# Fitting a nanobody to a Chloroflexota nucleotidyltransferase domain protein

A surface that is partly oily and partly charged makes two demands on a binder: cover the nonpolar side chains, and supply partners for the polar groups that lose their water. This site on a nucleotidyltransferase domain-containing protein from Chloroflexota poses that problem, with a helix bearing exposed aromatic rings beside strands and loops rich in aspartate.

Target sequence: MMAQAVVSSTPQKDLQQAVQILKDAGCSAVYLFGSQAKGNAHDQSDIDLAIQGCPEGRFFHLVGQLYMELDTRIDLVDLDNQGDPFVRRLIASGELVPIV

Starting nanobody: QVKLEESGGGLVQAGGSLRLSCAASGRTSSIIGMGWFRQTPGKERELVAAINWRSGSTHYADSVKGRFTISRDNAKSTVYLQMNSLKPEDTAVYYCAALTSRGTSQYWGPGTQVTVSS

Computed backbone of the complex, before any changes:
Amino acid sequence: MMAQAVVSSTPQKDLQQAVQILKDAGCSAVYLFGSQAKGNAHDQSDIDLAIQGCPEGRFFHLVGQLYMELDTRIDLVDLDNQGDPFVRRLIASGELVPIV
Amino acid sequence: QVKLEESGGGLVQAGGSLRLSCAASGRTSSIIGMGWFRQTPGKERELVAAINWRSGSTHYADSVKGRFTISRDNAKSTVYLQMNSLKPEDTAVYYCAALTSRGTSQYWGPGTQVTVSS
Repeated sequence: MMAQAVVSSTPQKDLQQAVQILKDAGCSAVYLFGSQAKGNAHDQSDIDLAIQGCPEGRFFHLVGQLYMELDTRIDLVDLDNQGDPFVRRLIASGELVPIV
Repeated sequence: QVKLEESGGGLVQAGGSLRLSCAASGRTSSIIGMGWFRQTPGKERELVAAINWRSGSTHYADSVKGRFTISRDNAKSTVYLQMNSLKPEDTAVYYCAALTSRGTSQYWGPGTQVTVSS
């Protein structure tokens, strides 16, 4: 049960706090991806998060808030921009792991 | 320190297009995101578009989706806003903004006026 589906060394405190910040801001879904989702992370690895339902006007400030409040660097991706080739590739990859 | 300089603003007829550019100089290696905000008198600045500097992932305000496109050139530390199908409601001062990893500082350009006449 140790969240073995996510074999990573993600600092659980920062991930939990990031998810809480995003949900409190009104994001409807949060996903983990990248090295943390694949279990290849080390202590200095970025946390890669993808979101849906980001409230109007909040994305830029959320990026800054996550960076300011956490010790771990957060890379935040907005899945609602599906015209973006990066987003389409990420969705198609199957590597998104739901958190909320 | 990061310094931002916008260009490309001006007067355009409704239905027309403009392309804004914003060049960053200084400690640009610390940039984690860039974006465009706009402001009309008496209102708060609103986010128009943003781009994640590493991944290139984008975000848009609902009012501009499908009409505006943000893009970047990381080698030139420059962000662009292609503004199509412009409406009188798009009239505003457009500000370029950068977020940096050092202190999570926000840097702002001086702004460029965009005026859309009917």

Every structure here, and every gain, loss or lack of change in affinity, is computed rather than measured. Residues are numbered sequentially along each chain, without an antibody scheme. Each variant is made from and compared with the reference, the best design so far, which is initially the starting nanobody.

## The three loops across helix and strands

S29F with T104V is expected to reduce affinity. In the reference, CDR1 Ser29 has no stable partner, while CDR3 Thr104 rests against target Gly64, Tyr67 and Met68 and hydrogen-bonds to the Met68 backbone. Valine has threonine's shape but cannot make that bond. This may contribute, but the variant cannot be placed reliably on the target, and the two edits cannot be separated.

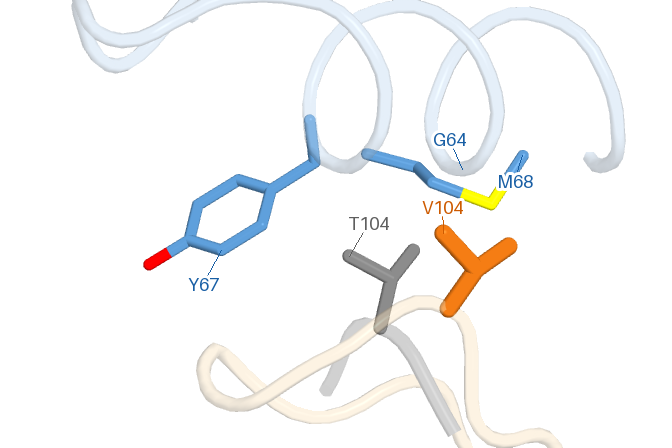
T104V, overlaid on the reference pose, with the old side chain in gray, the new one in orange and target Gly64, Tyr67 and Met68 in blue. These views use one predicted model apiece and draw its polar contacts as dashes; some don't hold up in repeat predictions, and the text doesn't count them.

Reduced affinity is also expected from G35F with S55T. CDR1 Gly35 only grazes target Phe60, and CDR2 Ser55 skims target Asp75, Val77 and Phe86. A ring may not fit where glycine sits, but without a dependable model of the complex this is conjecture.

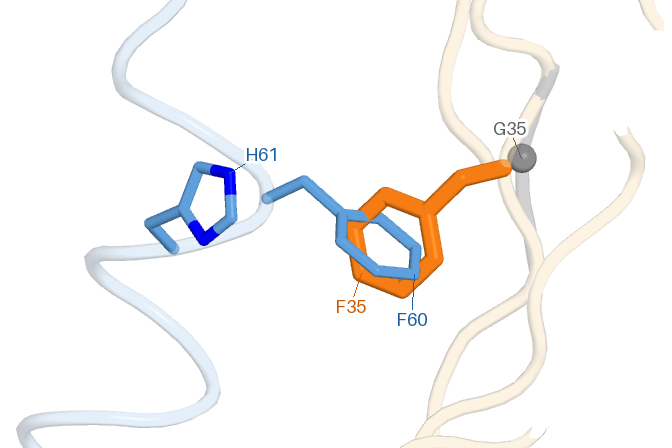
G35F, overlaid on the reference pose, near target Phe60 and His61.

The CDR2 pair N52Y and H59N is expected to reduce affinity. Binder Asn52 hydrogen-bonds to target Asp75 and the Leu76 backbone, while binder His59 lies against target Phe59 and hydrogen-bonds to Asp78. Such bonds need precise distances, which either edit could upset, though the variant's binding geometry is uncertain.

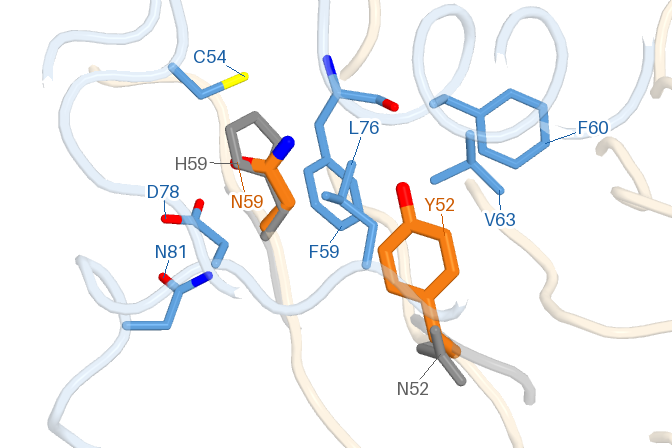
N52Y and H59N, overlaid on the reference pose, with target Phe59, Leu76 and Asp78.

On its own, R54T is expected to reduce affinity. CDR2 Arg54 forms salt bridges with target Asp46, Asp48 and Asp75, despite the like charge of target Arg73 nearby. No trustworthy pose emerges, but short, neutral threonine presumably leaves this acidic cluster without a countercharge.

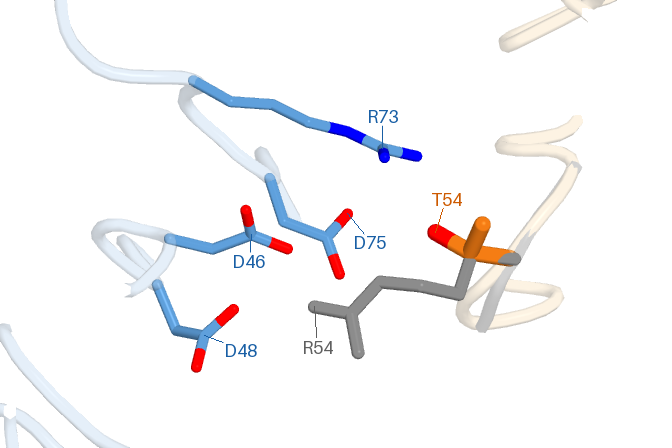
R54T, overlaid on the reference pose, with target Asp46, Asp48, Arg73 and Asp75.

Combining T58H and A97G is expected to reduce affinity. CDR2 Thr58 makes backbone hydrogen bonds with target Asn81 and Asp84, and CDR3 Ala97 touches target Phe60. Histidine adds bulk beside a target loop, and glycine removes a methyl group from beside the ring. With the variant's placement unresolved, either could be responsible.

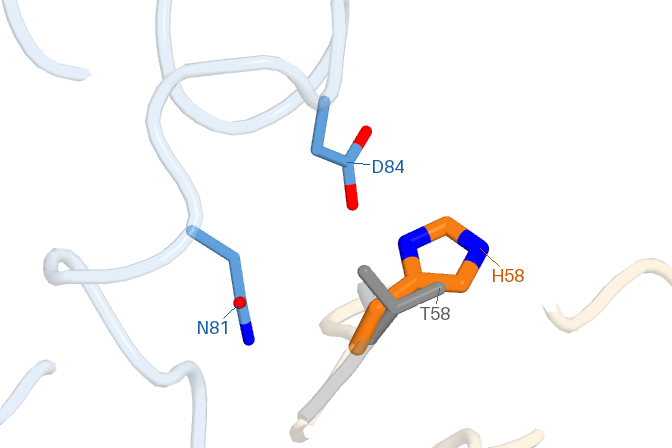
T58H, overlaid on the reference pose, beside target Asn81 and Asp84.

For H59I alone, the expectation is reduced affinity. Isoleucine is nonpolar and cannot replace the histidine's hydrogen bond to target Asp78. Its contacts cannot be assigned with confidence, but this result and the earlier asparagine variant are consistent with a position that benefits from both a ring and a polar group.

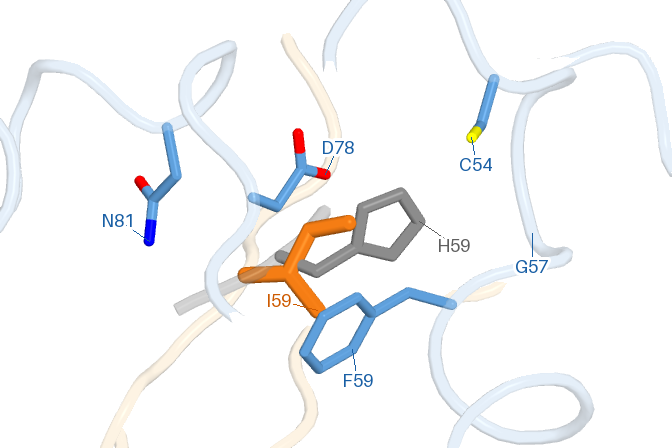
H59I with target Phe59, Asp78 and Asn81.

M34S together with S101L is expected to reduce affinity, so the starting design remains the reference. CDR1 Met34 has only marginal contact with target Phe60, and CDR3 Ser101 sits against target Tyr67. This methionine usually points into a nanobody's core, so serine might unsettle the fold. The variant has no reliable pose, however, and says little about leucine alone.

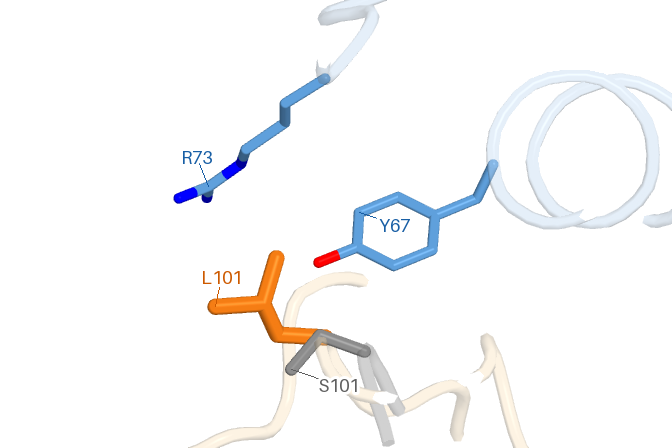
S101L, overlaid on the reference pose, near target Tyr67 and Arg73.

## CDR1 and CDR3 along the aromatic helix

S101F is expected to enhance affinity, and this variant becomes the reference. Where serine meets only target Tyr67, phenylalanine also reaches target Arg73. A ring can lie against both a tyrosine and an arginine, and this wider contact apparently outweighs the loss of a hydrogen bond between binder Gln106 and target His61.

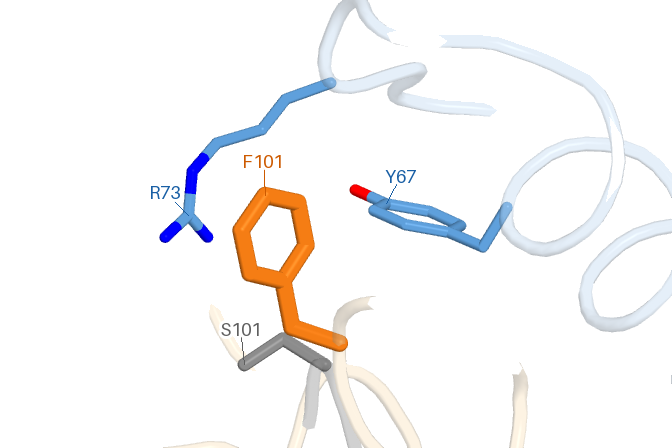
S101F with target Tyr67 and Arg73.

G33L is expected to enhance affinity greatly and is carried forward with Phe101. Glycine at this CDR1 position makes no lasting contact, whereas leucine presses against Phe60 and Val63 on the target helix. The likely gain is the burial of nonpolar surface that glycine leaves uncovered. In CDR2, Ser55 and Ser57 also gain contact with target Phe86, while Ser55 loses a hydrogen bond to target Asp75.

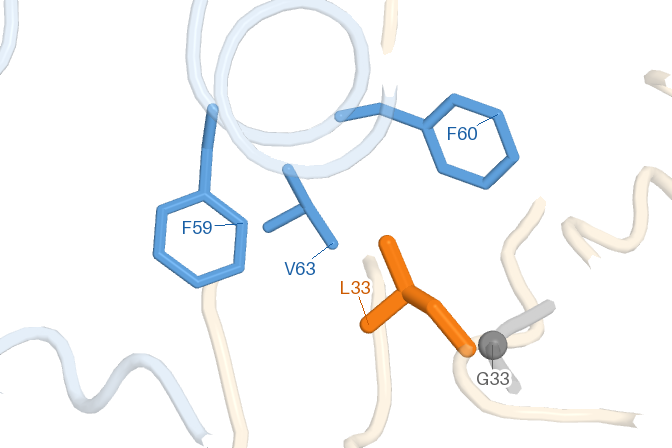
G33L with target Phe59, Phe60 and Val63.

One position earlier, I32F is expected to reduce affinity. Binder Ile32 leans on target Tyr67. Phenylalanine keeps that contact and adds target Val63, but binder Leu99 loses touch with target Gly64. The ring may crowd its neighbors, so an added contact need not improve the overall fit.

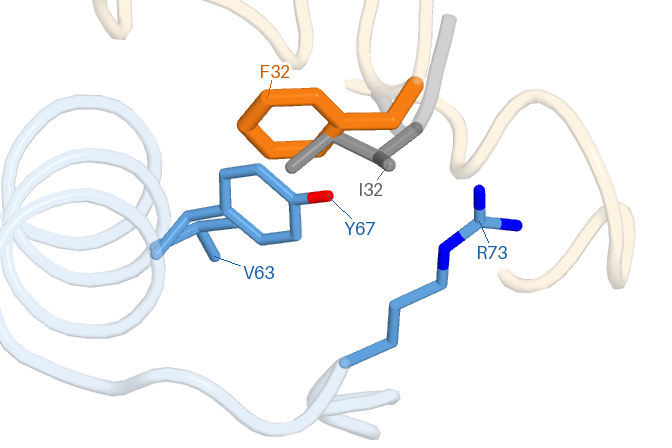
I32F with target Val63, Tyr67 and Arg73.

F101D is expected to leave affinity about the same, and the reference keeps phenylalanine. Aspartate still touches target Tyr67 and replaces packing against Arg73 with a salt bridge, while framework Leu47 loses contact with target Phe59. Engaging both Tyr67 and Arg73 seems to matter more than having a ring.

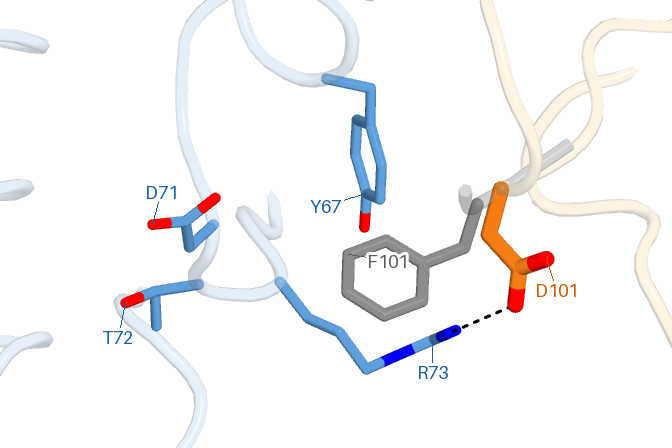
F101D with target Tyr67, Asp71, Thr72 and Arg73.

Little change in affinity is expected from A98S, which is not retained. Either side chain at this CDR3 position merely brushes target Phe60. Binder Arg54 loses its salt bridges to target Asp48 and Asp75, and the contacts do not explain why this carries no evident cost.

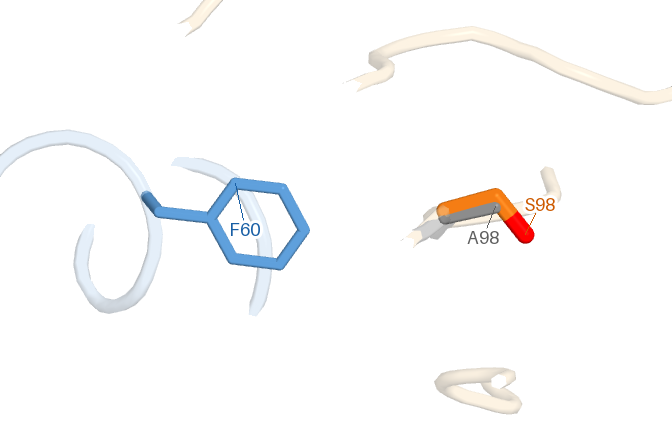
A98S beside target Phe60.

## Between the helix and the acidic strand

N52W is expected to reduce affinity sharply. In the current reference, binder Asn52 only lightly touches target Asp75 and Leu76. Tryptophan spreads over target Phe59, Val63, Asp75 and Leu76 and hydrogen-bonds to the Leu76 backbone. Meanwhile, binder Leu47 and Ala50 lose target Phe59, and binder Arg54 loses its bridge to Asp48. The bulky indole probably acts as a wedge, a reading compatible with the earlier variant containing N52Y.

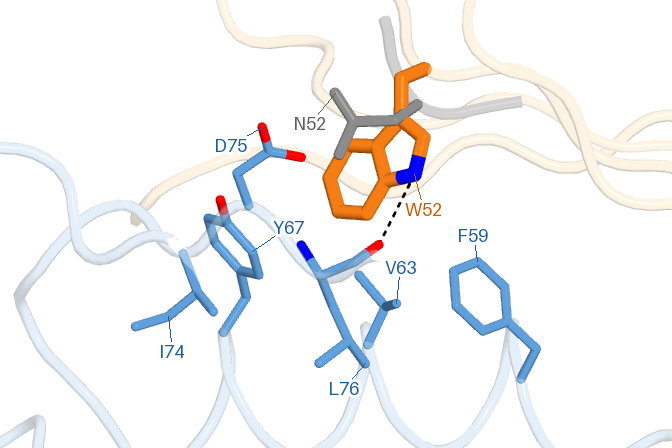
N52W with target Phe59, Val63, Asp75 and Leu76.

With F101Y, expected affinity is essentially unchanged, and the reference stands. Tyrosine covers target Tyr67 and Arg73 as phenylalanine does, and its hydroxyl adds no evident bond. Binder Arg54 again loses its bridges to target Asp48 and Asp75 without an apparent penalty.

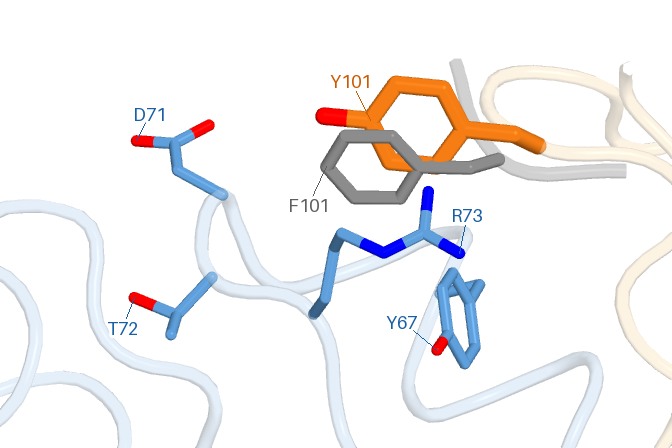
F101Y with target Tyr67, Asp71, Thr72 and Arg73.

L33N is expected to reduce affinity, so leucine stays. Asparagine keeps the contact with target Val63 but loses Phe60. The two side chains are similarly branched, which suggests that filling the space is not enough: a polar amide is a poor partner for this hydrocarbon patch.

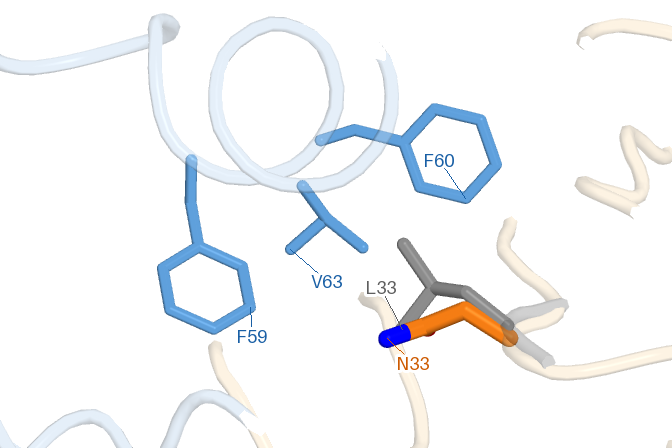
L33N with target Phe59, Phe60 and Val63.

## The rims of the site and the base of CDR1

Together, S55I and T104G are expected to enhance affinity, and both enter the reference. Binder Ser55 contacts target Phe86, and isoleucine keeps that contact while also lying against Asp75. Binder Thr104, by now resting only on target Met68, gives way to a glycine that scarcely meets the helix. More nonpolar surface beside Phe86 is a plausible benefit, but neither edit is tested alone.

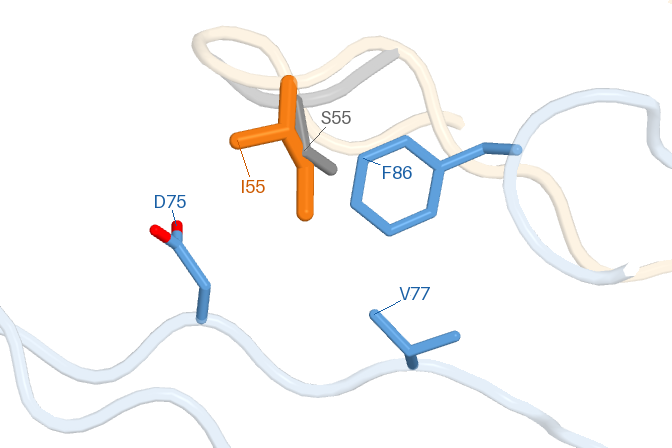
S55I with target Asp75, Val77 and Phe86.

G35A with G104T is expected to have no appreciable effect on affinity, and neither edit is kept. Alanine turns a glancing contact with target Phe60 into packing, the restored threonine finds no steady partner, and binder Gln106 loses the hydrogen bond to target His61 that it has regained in the reference. This hints that Gly104 is dispensable, although opposing effects could cancel.

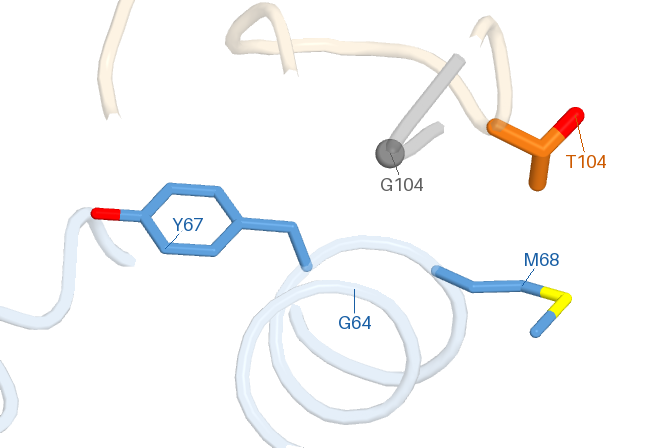
G104T with target Gly64, Tyr67 and Met68.

## The interface as a whole

The best design carries G33L, S55I, S101F and T104G, which together are expected to enhance affinity greatly over the starting nanobody.

Final sequence: QVKLEESGGGLVQAGGSLRLSCAASGRTSSIILMGWFRQTPGKERELVAAINWRIGSTHYADSVKGRFTISRDNAKSTVYLQMNSLKPEDTAVYYCAALTFRGGSQYWGPGTQVTVSS

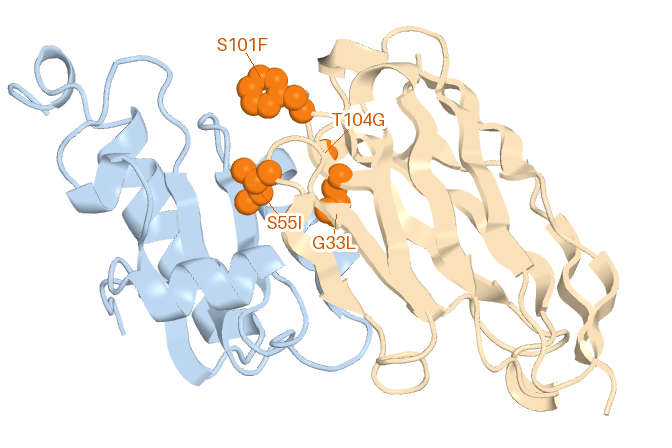
The final complex, with the target in pale blue, the binder in pale orange and the side chains that differ from the start as orange spheres.

The predictions favor nonpolar cover for the target helix. Binder Leu33, against target Phe60 and Val63, is the clearest case, joining binder Phe37, Leu47, Ala97 and Leu99 around the Phe60 ring. At binder position 101, they favor a side chain that reaches both target Tyr67 and Arg73, with phenylalanine, tyrosine and aspartate serving about equally.

Toward the acidic strands and loops, they favor keeping the polar residues of CDR2: positive Arg54 at the aspartate cluster, compact Asn52 at target Asp75, His59 at target Asp78, and Thr58 at target Asn81 and Asp84. Binder Ile55 beside target Phe86 is favored in combination with Gly104.

The edits to avoid, on these predictions, are large rings at binder positions 32 and 52, glycine or a polar amide at 33, removal of the charge at 54, and a purely aliphatic side chain at 59. Added bulk appears to help where it covers open target surface, and to hurt where it displaces neighboring packing.